The target is a DUF4442 domain-containing protein from Parvularculaceae.

Target sequence: MDAREMVKASMVNMVPFARELGVELTEVGDGSAAGRLALNDGIKNHIGTMHAGAMFTLGETVSGGASSGTFAEQLMSIRPLAAQATIRYLKIAKGDLTATAKTSDSGDVLRDRLAADGKVMFTVSVAIMDETGEEVAAMSVDWSVKKL

Starting binder: SMLKRPLAKAKNEEEAERIYSLYSALRHFVYRMALGDGDDEEDEEYERKLQEEFRRDAAENREAIEELRQ

Modelled complex:
């Protein structure tokens, strides 16, 4: 088992709120991640569609997957911070959601900056799609990672 | 508990130790993310608690494996 497989398999289980909602990571790569969230009664809004807070939780979790996947070989020796997040709700979501996340620079660039400066700041962009293939939300998470 | 599922994939002690190491690293990452700009004392206290959890999980896994061999 490699480090990115560990992130994909175990990270959500370490975050009670994301686990309770049913968030799953489906891919964890170098500067990228993907996840899903099935619609269920506990995460519906007042009109029976995906609650906006559940969309945010899906996006922040997948953003964490992308960040941890980028620094997967040095997770013990860094301190991460998701300093700020912005989400735009674009349309009413239909059914189950998927999310894809990508870092603002390649993993190699981010790791090189961390090594050179002892810290790095970057953004993770997340596209949240519904089961019809429409983008229903767009999220941006500002990360800071520093060496201990 | 949650460490049992990753450890169930271990085929030998060396692989189990690698899984422990990876899981521990991820737990520290997730914990530190929740602390934000926490201080060194909080980080050390969390690390001590995490080590206690890992020791308990390791003992439970070894006991379970031993029972299967009998």
């Amino acid at each position: 088992m490699d480090a990115r497989e560990m992130v994909k398999a175990s990270m959500v289980n370490m975050v009670p709120f994301a686990r309770e909602l049913g968030v799953e990571l489906t891919e964890v790569g170098d500067g990228s991640a993907a996840g899903r969230l099935a619609l269920n009664d506990g995460i519906k809004n007042h009109i029976g569609t995906m609650h906006a807070g559940a969309m945010f939780t899906l996006g922040e979790t997948v953003s964490g997957g992308a960040s941890s996947g980028t620094f997967a070989e040095q997770l013990m020796s860094i301190r991460p911070l998701a300093a700020q997040a912005t989400i735009r709700y674009l349309k009413i979501a239909k059914g189950d959601l998927t999310a894809t996340a990508k870092t603002s620079d390649s993993g190699d660039v981010l790791r090189d900056r961390l090594a050179a400066d002892g810290k790095v700041m970057f953004t993770v962009s997340v596209a949240i799609m519904d089961e019809t293939g429409e983008e229903v939300a767009a999220m941006s998470v500002d990360w800071s990672v520093k060496k201990l | 508990s949650m460490l049992k599922r990753p450890l169930a994939k271990a085929k030998n002690e060396e692989e189990a130790e690698r899984i422990y190491s990876l899981y521990s690293a991820l737990r520290h990452f997730v914990y530190r993310m929740a602390l934000g700009d926490g201080d060194d004392e909080e980080d050390e206290e969390y690390e001590r608690k995490l080590q206690e959890e890992f020791r308990r999980d390791a003992a439970e896994n070894r006991e379970a494996i031993e029972e299967l061999r009998q």

All structures and effects described here are a model's predictions, plausible but not verified by experiment.

Problem: Round 1 mutates the starting binder with M2T/L26F/M33Q. How does it fare?

Solution: It ranks far worse, with no reliable placement on the target. Binder L26 originally nestles among target M6, V7, S10, M11, M14 and L75, where phenylalanine may be too bulky. Binder M2 and M33 also give up their side chains at target N13 and P80/W143, respectively, so the blame cannot be assigned.

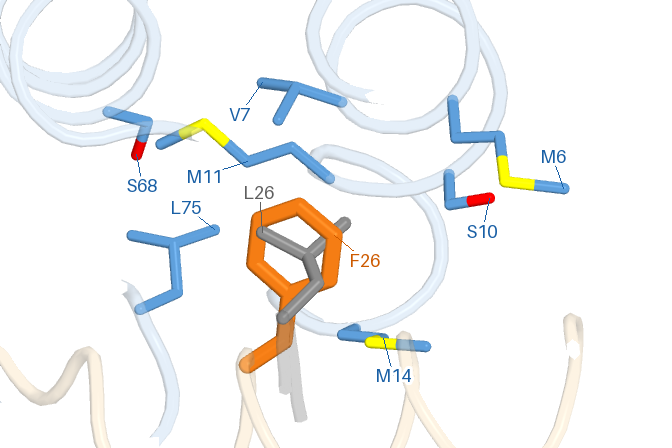
L26F near target M6, M11 and L75, with the old side chain gray, the new one orange and target residues blue. The close-ups each come from a single predicted structure, whose polar contacts are dashed; the text goes by what most predictions agree on, which may be fewer bonds.

Problem: What does R5V/D43S do in round 2?

Solution: The ranking holds level, and the start remains the working design. Binder position 5 has no lasting contact either way. D43, in the third helix, loses its salt bridge to target R79, which suggests that this pairing is dispensable.

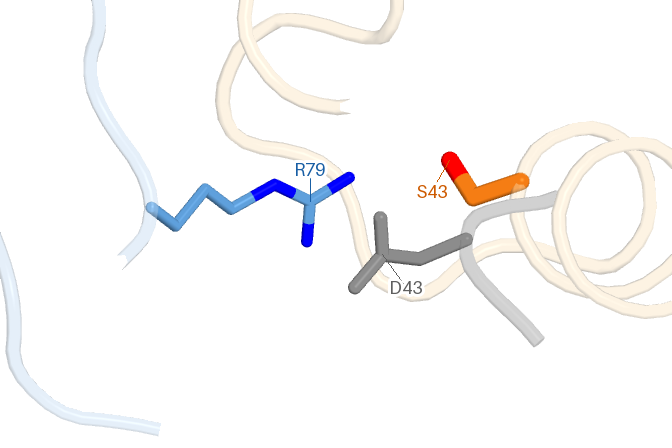
D43S beside target R79, with the old binder laid onto the new pose.

Problem: Round 3 tries R18F/L22R/M33N. What follows?

Solution: A predicted loss, with an uncertain pose. Binder R18 had hydrogen-bonded to the backbone of target M1, which phenylalanine's side chain cannot do. L22 lay against target D2, A3 and M6, and M33 against P80 and W143; polar replacements probably suit these contacts poorly.

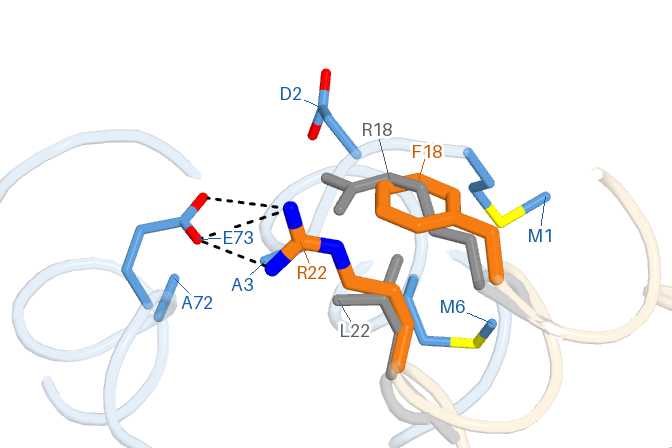
L22R and R18F near target M1, D2, A3 and M6.

Problem: How does F29L/V30F, in the second helix, fare in round 4?

Solution: It scores far below the working design and finds no dependable pose. Binder F29 had covered target S68, L75, I78 and P80, while V30 met M14. Leucine may underfill the first site, or phenylalanine crowd the second.

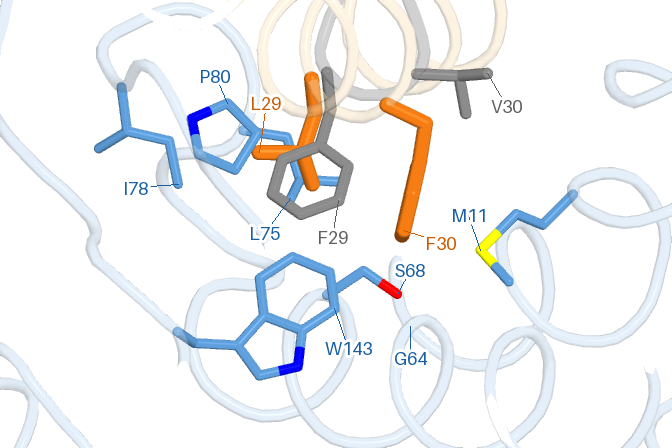
F29L and V30F laid onto the earlier pose, near target M11, L75, I78 and P80.

Problem: Round 5 introduces A25L/L26R/R27E. What is the effect?

Solution: It is expected to hurt greatly, and the model cannot settle on a placement. Binder A25 had rested on target L75 and M76, and R27 on M14. Burying a charge in L26's greasy site is a likely culprit, though not an isolated one.

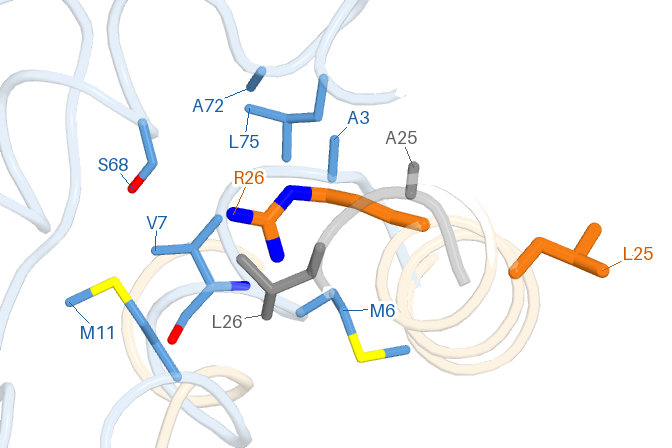
L26R and A25L laid onto the earlier pose, near target M6, V7, M11 and L75.

Problem: What comes of P6L, in the first helix, in round 6?

Solution: A predicted gain, and it becomes the working design. Proline only grazes target M6 and S10, whereas leucine lies against M1 and M6. The added hydrophobic contact probably explains the gain, which comes even as binder R32 stops leaning on target R79.

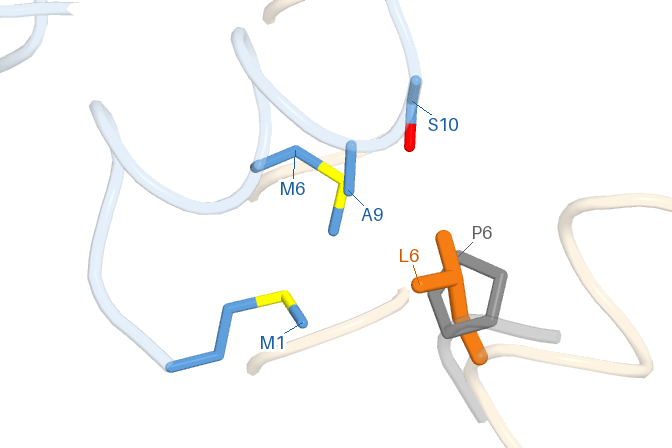
P6L near target M1, M6 and S10.

Problem: Round 7 adds I19P/L26F. How does it compare?

Solution: It ranks far worse, without a trustworthy pose. Binder I19 only brushed target M6, but proline could disrupt the second helix. L26F again accompanies a large loss, consistent with crowding, although it never appears alone.

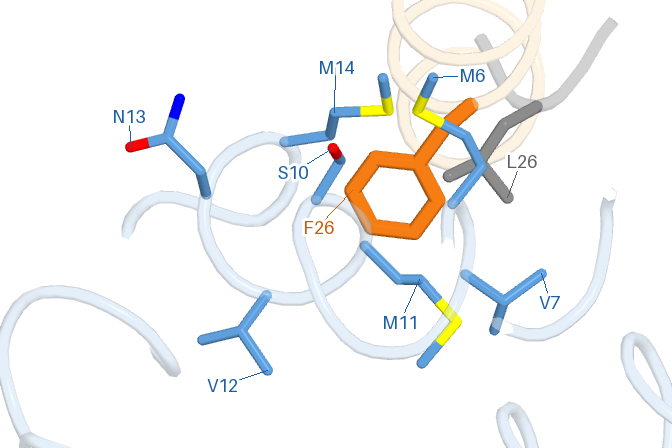
L26F laid onto the earlier pose, near target M6, V7, M11 and M14.

Problem: Where does M2L/L26V/R27K land in round 8?

Solution: It scores above the working design and replaces it. Binder L2 reaches target S10 as well as N13. V26 keeps target M6, V7, M11 and M14 but leaves S10 and L75, and K27 retains M14. Meanwhile, binder R32 loses a hydrogen bond to the target's M76 backbone and sits near the like-charged R79. A compact side chain may fit position 26 more comfortably, but no single mutation can take the credit.

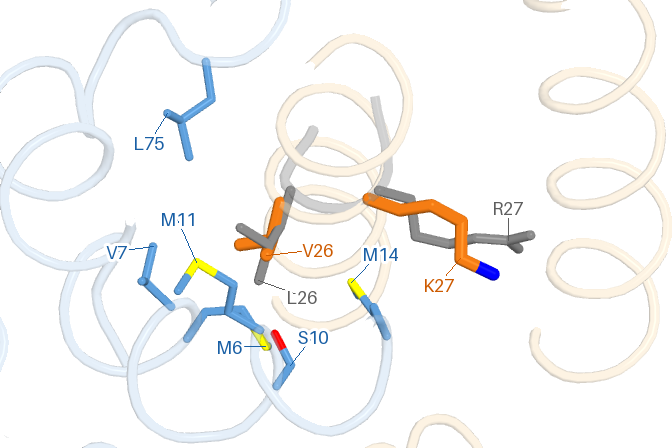
L26V and R27K near target M6, V7, M11 and M14.

Problem: What does round 9 show for L2G/F29Y?

Solution: There is no clear change, so neither is kept. Binder G2 loses target S10 and scarcely reaches N13. Y29 preserves the ring's contacts with target S68, L75, I78 and P80 and hydrogen-bonds to S67. Either both effects are small or they cancel.

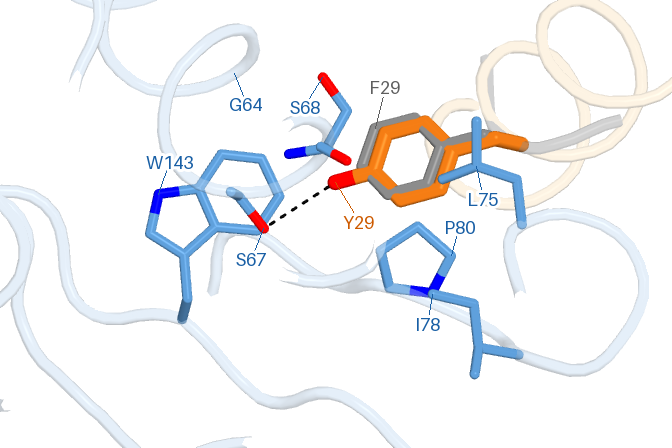
F29Y among target S67, S68, L75, I78 and P80.

Problem: Round 10 tests L2M/Y23K/H28Y. What happens?

Solution: The predicted loss is large. Binder K23 keeps only target M6, where tyrosine also covered S10 and M14. Y28 still touches target M76 but lacks histidine's hydrogen bond to its backbone, and M2 trades S10 and N13 for A9. Uncovering the hydrophobic patch plausibly contributes.

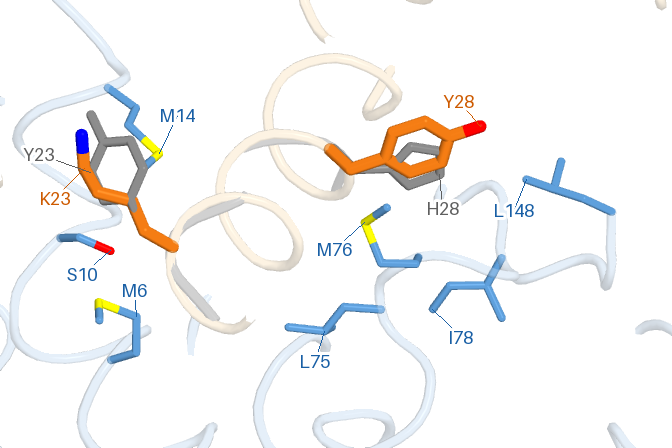
H28Y and Y23K near target M6, S10, M14 and M76.

Problem: Does Y31F alter the ranking in round 11?

Solution: It ranks about the same and is set aside. Neither ring makes a steady target contact, so removing the hydroxyl probably matters little.

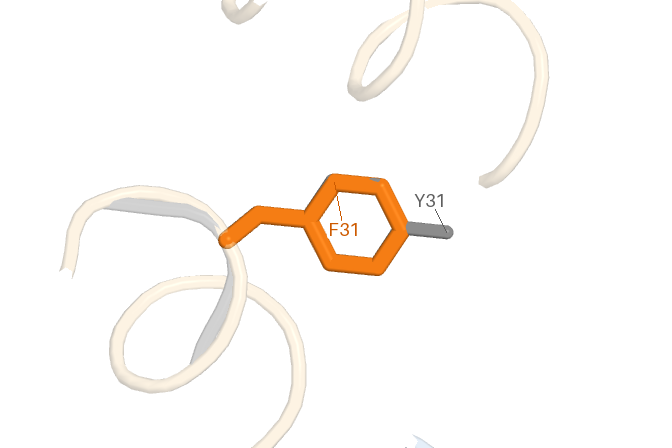
Y31F, with no target residue close enough to draw.

Problem: Round 12 brings L22I/S24F/R32V. What is the result?

Solution: It is expected to hurt. Binder I22 keeps target D2, A3 and M6 but loses M1, while F24 gains firmer contact with M76. V32 removes the charge near target R79 and moves from L148 to P80, and binder L35 now meets R79. These mixed changes do not clearly explain the loss.

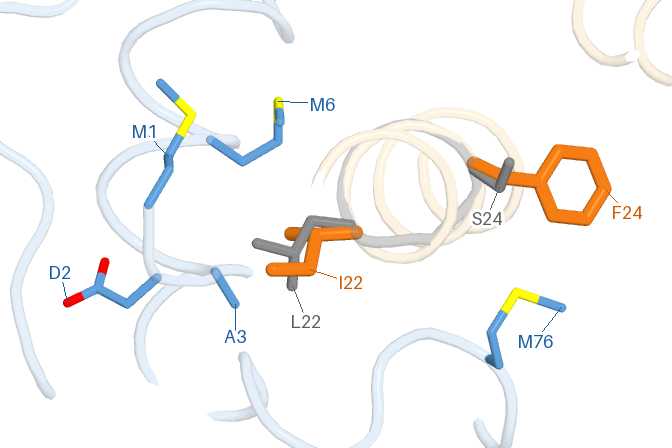
L22I and S24F near target M1, A3, M6 and M76.

Problem: How does L2G/H28Q/L35A do in round 13?

Solution: It ties, roughly, with the working design, which stays. Binder G2 again sheds contact, and loop position 35 remains marginal. Q28 touches target M76 without hydrogen-bonding to its backbone, but binder R32 takes over that bond and moves clear of R79, perhaps compensating.

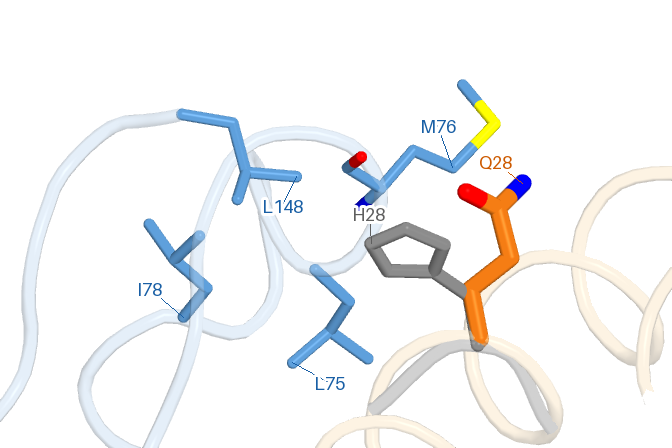
H28Q near target L75, M76 and I78.

Problem: What is the effect of I19L/M33I in round 14?

Solution: The ranking is essentially unchanged, and neither carries forward. Binder L19 meets target M1 instead of skimming M6. I33 keeps methionine's contacts with target P80 and W143, suggesting that another hydrophobic residue can serve here.

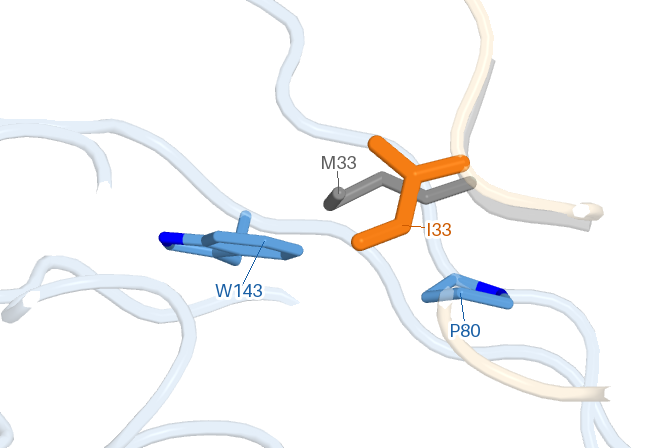
M33I against target P80 and W143.

Problem: Round 15 makes L2I alone. What does it yield?

Solution: Neither gain nor loss is predicted, so leucine stays. Isoleucine keeps target N13 but loses S10, which implies that the S10 contact contributes little.

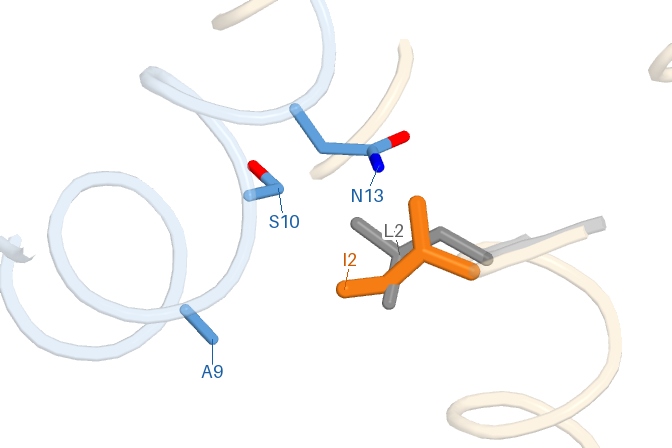
L2I near target A9, S10 and N13.

Problem: How does round 16 turn out with K27I/V30D?

Solution: It scores far below the working design, and its placement is unreliable. Both original side chains touched target M14. Aspartate probably pays heavily for bringing a charge against this nonpolar surface, though K27I may share the blame.

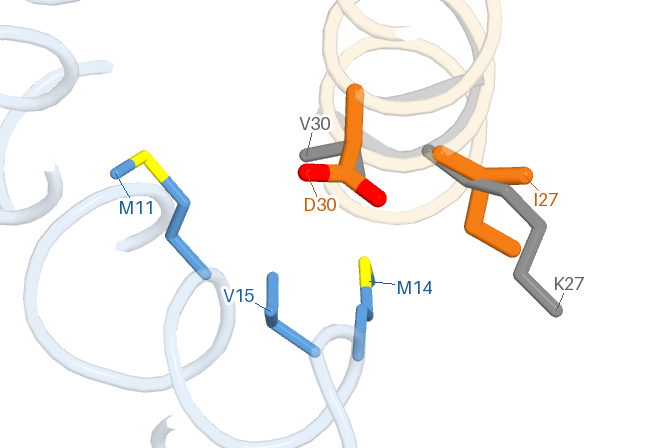
V30D and K27I near target M11, M14 and V15.

Problem: Round 17 applies R32M/G38P. What changes?

Solution: It ranks better and becomes the working design. Binder R32 had touched target L148 and placed its charge near R79; neutral M32 lies along R79 and forms a backbone hydrogen bond with it. P38, in the loop, lightly touches target R79 and L81. Binder A34 gains backbone-to-backbone hydrogen bonds with target P80 and A82, and H28 gains a bond to the L75 backbone. Relieved repulsion and a stiffer loop may together let the binder join the edge of the target's strand.

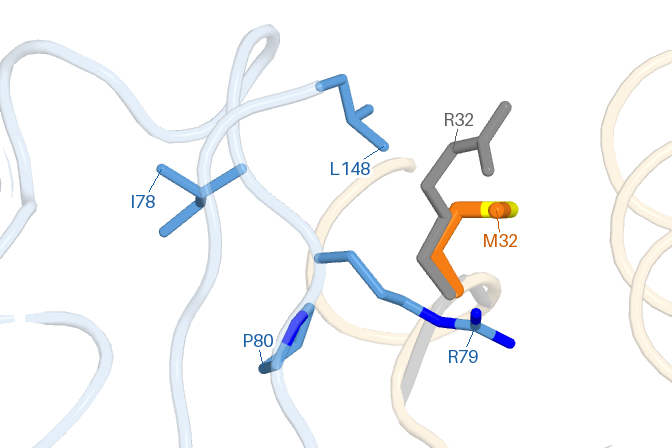
R32M near target I78, R79, P80 and L148.

Problem: What does I19V/H28W do in round 18?

Solution: It is expected to hurt badly and is dropped. Binder position 19 still only grazes target M6. W28 keeps the hydrogen bond to the target's L75 backbone, exchanges the M76 bond for one to I78, and adds contact with L148. The contacts do not explain so large a loss, though the bulky ring may strain the fit.

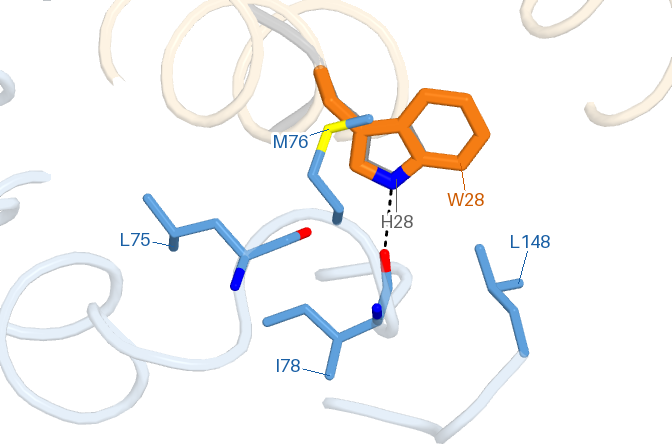
H28W near target L75, M76, I78 and L148.

The best design overall comes from round 17 and carries M2L/P6L/L26V/R27K/R32M/G38P. It ranks far above the start, with a confidently predicted interface.

Final binder: SLLKRLLAKAKNEEEAERIYSLYSAVKHFVYMMALGDPDDEEDEEYERKLQEEFRRDAAENREAIEELRQ

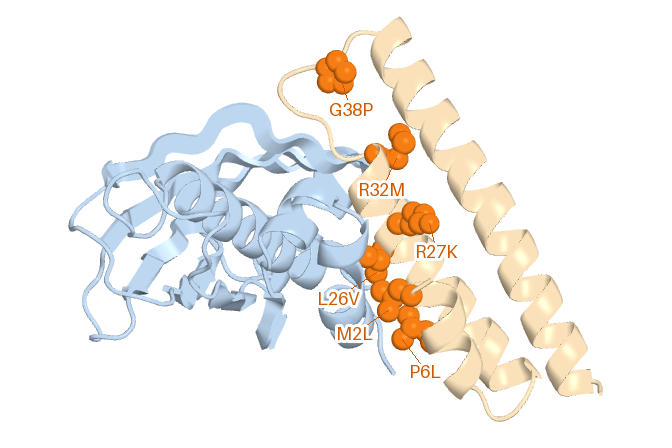
The final complex, with the target pale blue, the binder pale orange and side chains that differ from the start as orange spheres.

The predictions favor a binder whose second helix covers two largely hydrophobic patches. Against target M6, V7, M11 and M14, they favor leucine at binder positions 6 and 22, tyrosine at 23 and compact valines at 26 and 30. Against target L75, M76, I78, P80 and W143, they favor a small residue at 25, histidine at 28 (glutamine appears tolerated), phenylalanine or tyrosine at 29, and methionine or isoleucine at 33. Uncharged M32 beside target R79, paired with P38, goes with a loop in which binder A34 and G36 hydrogen-bond to the target's strand backbone. Binder positions 2 and 31 and the D43 salt bridge seem to matter little.

Avoid large rings at binder positions 26, 28 and 30, charges at 22, 23, 26 and 30, polar residues at 33, and proline within the second helix. Each of these warnings is an inference from predicted losses in which several mutations came together.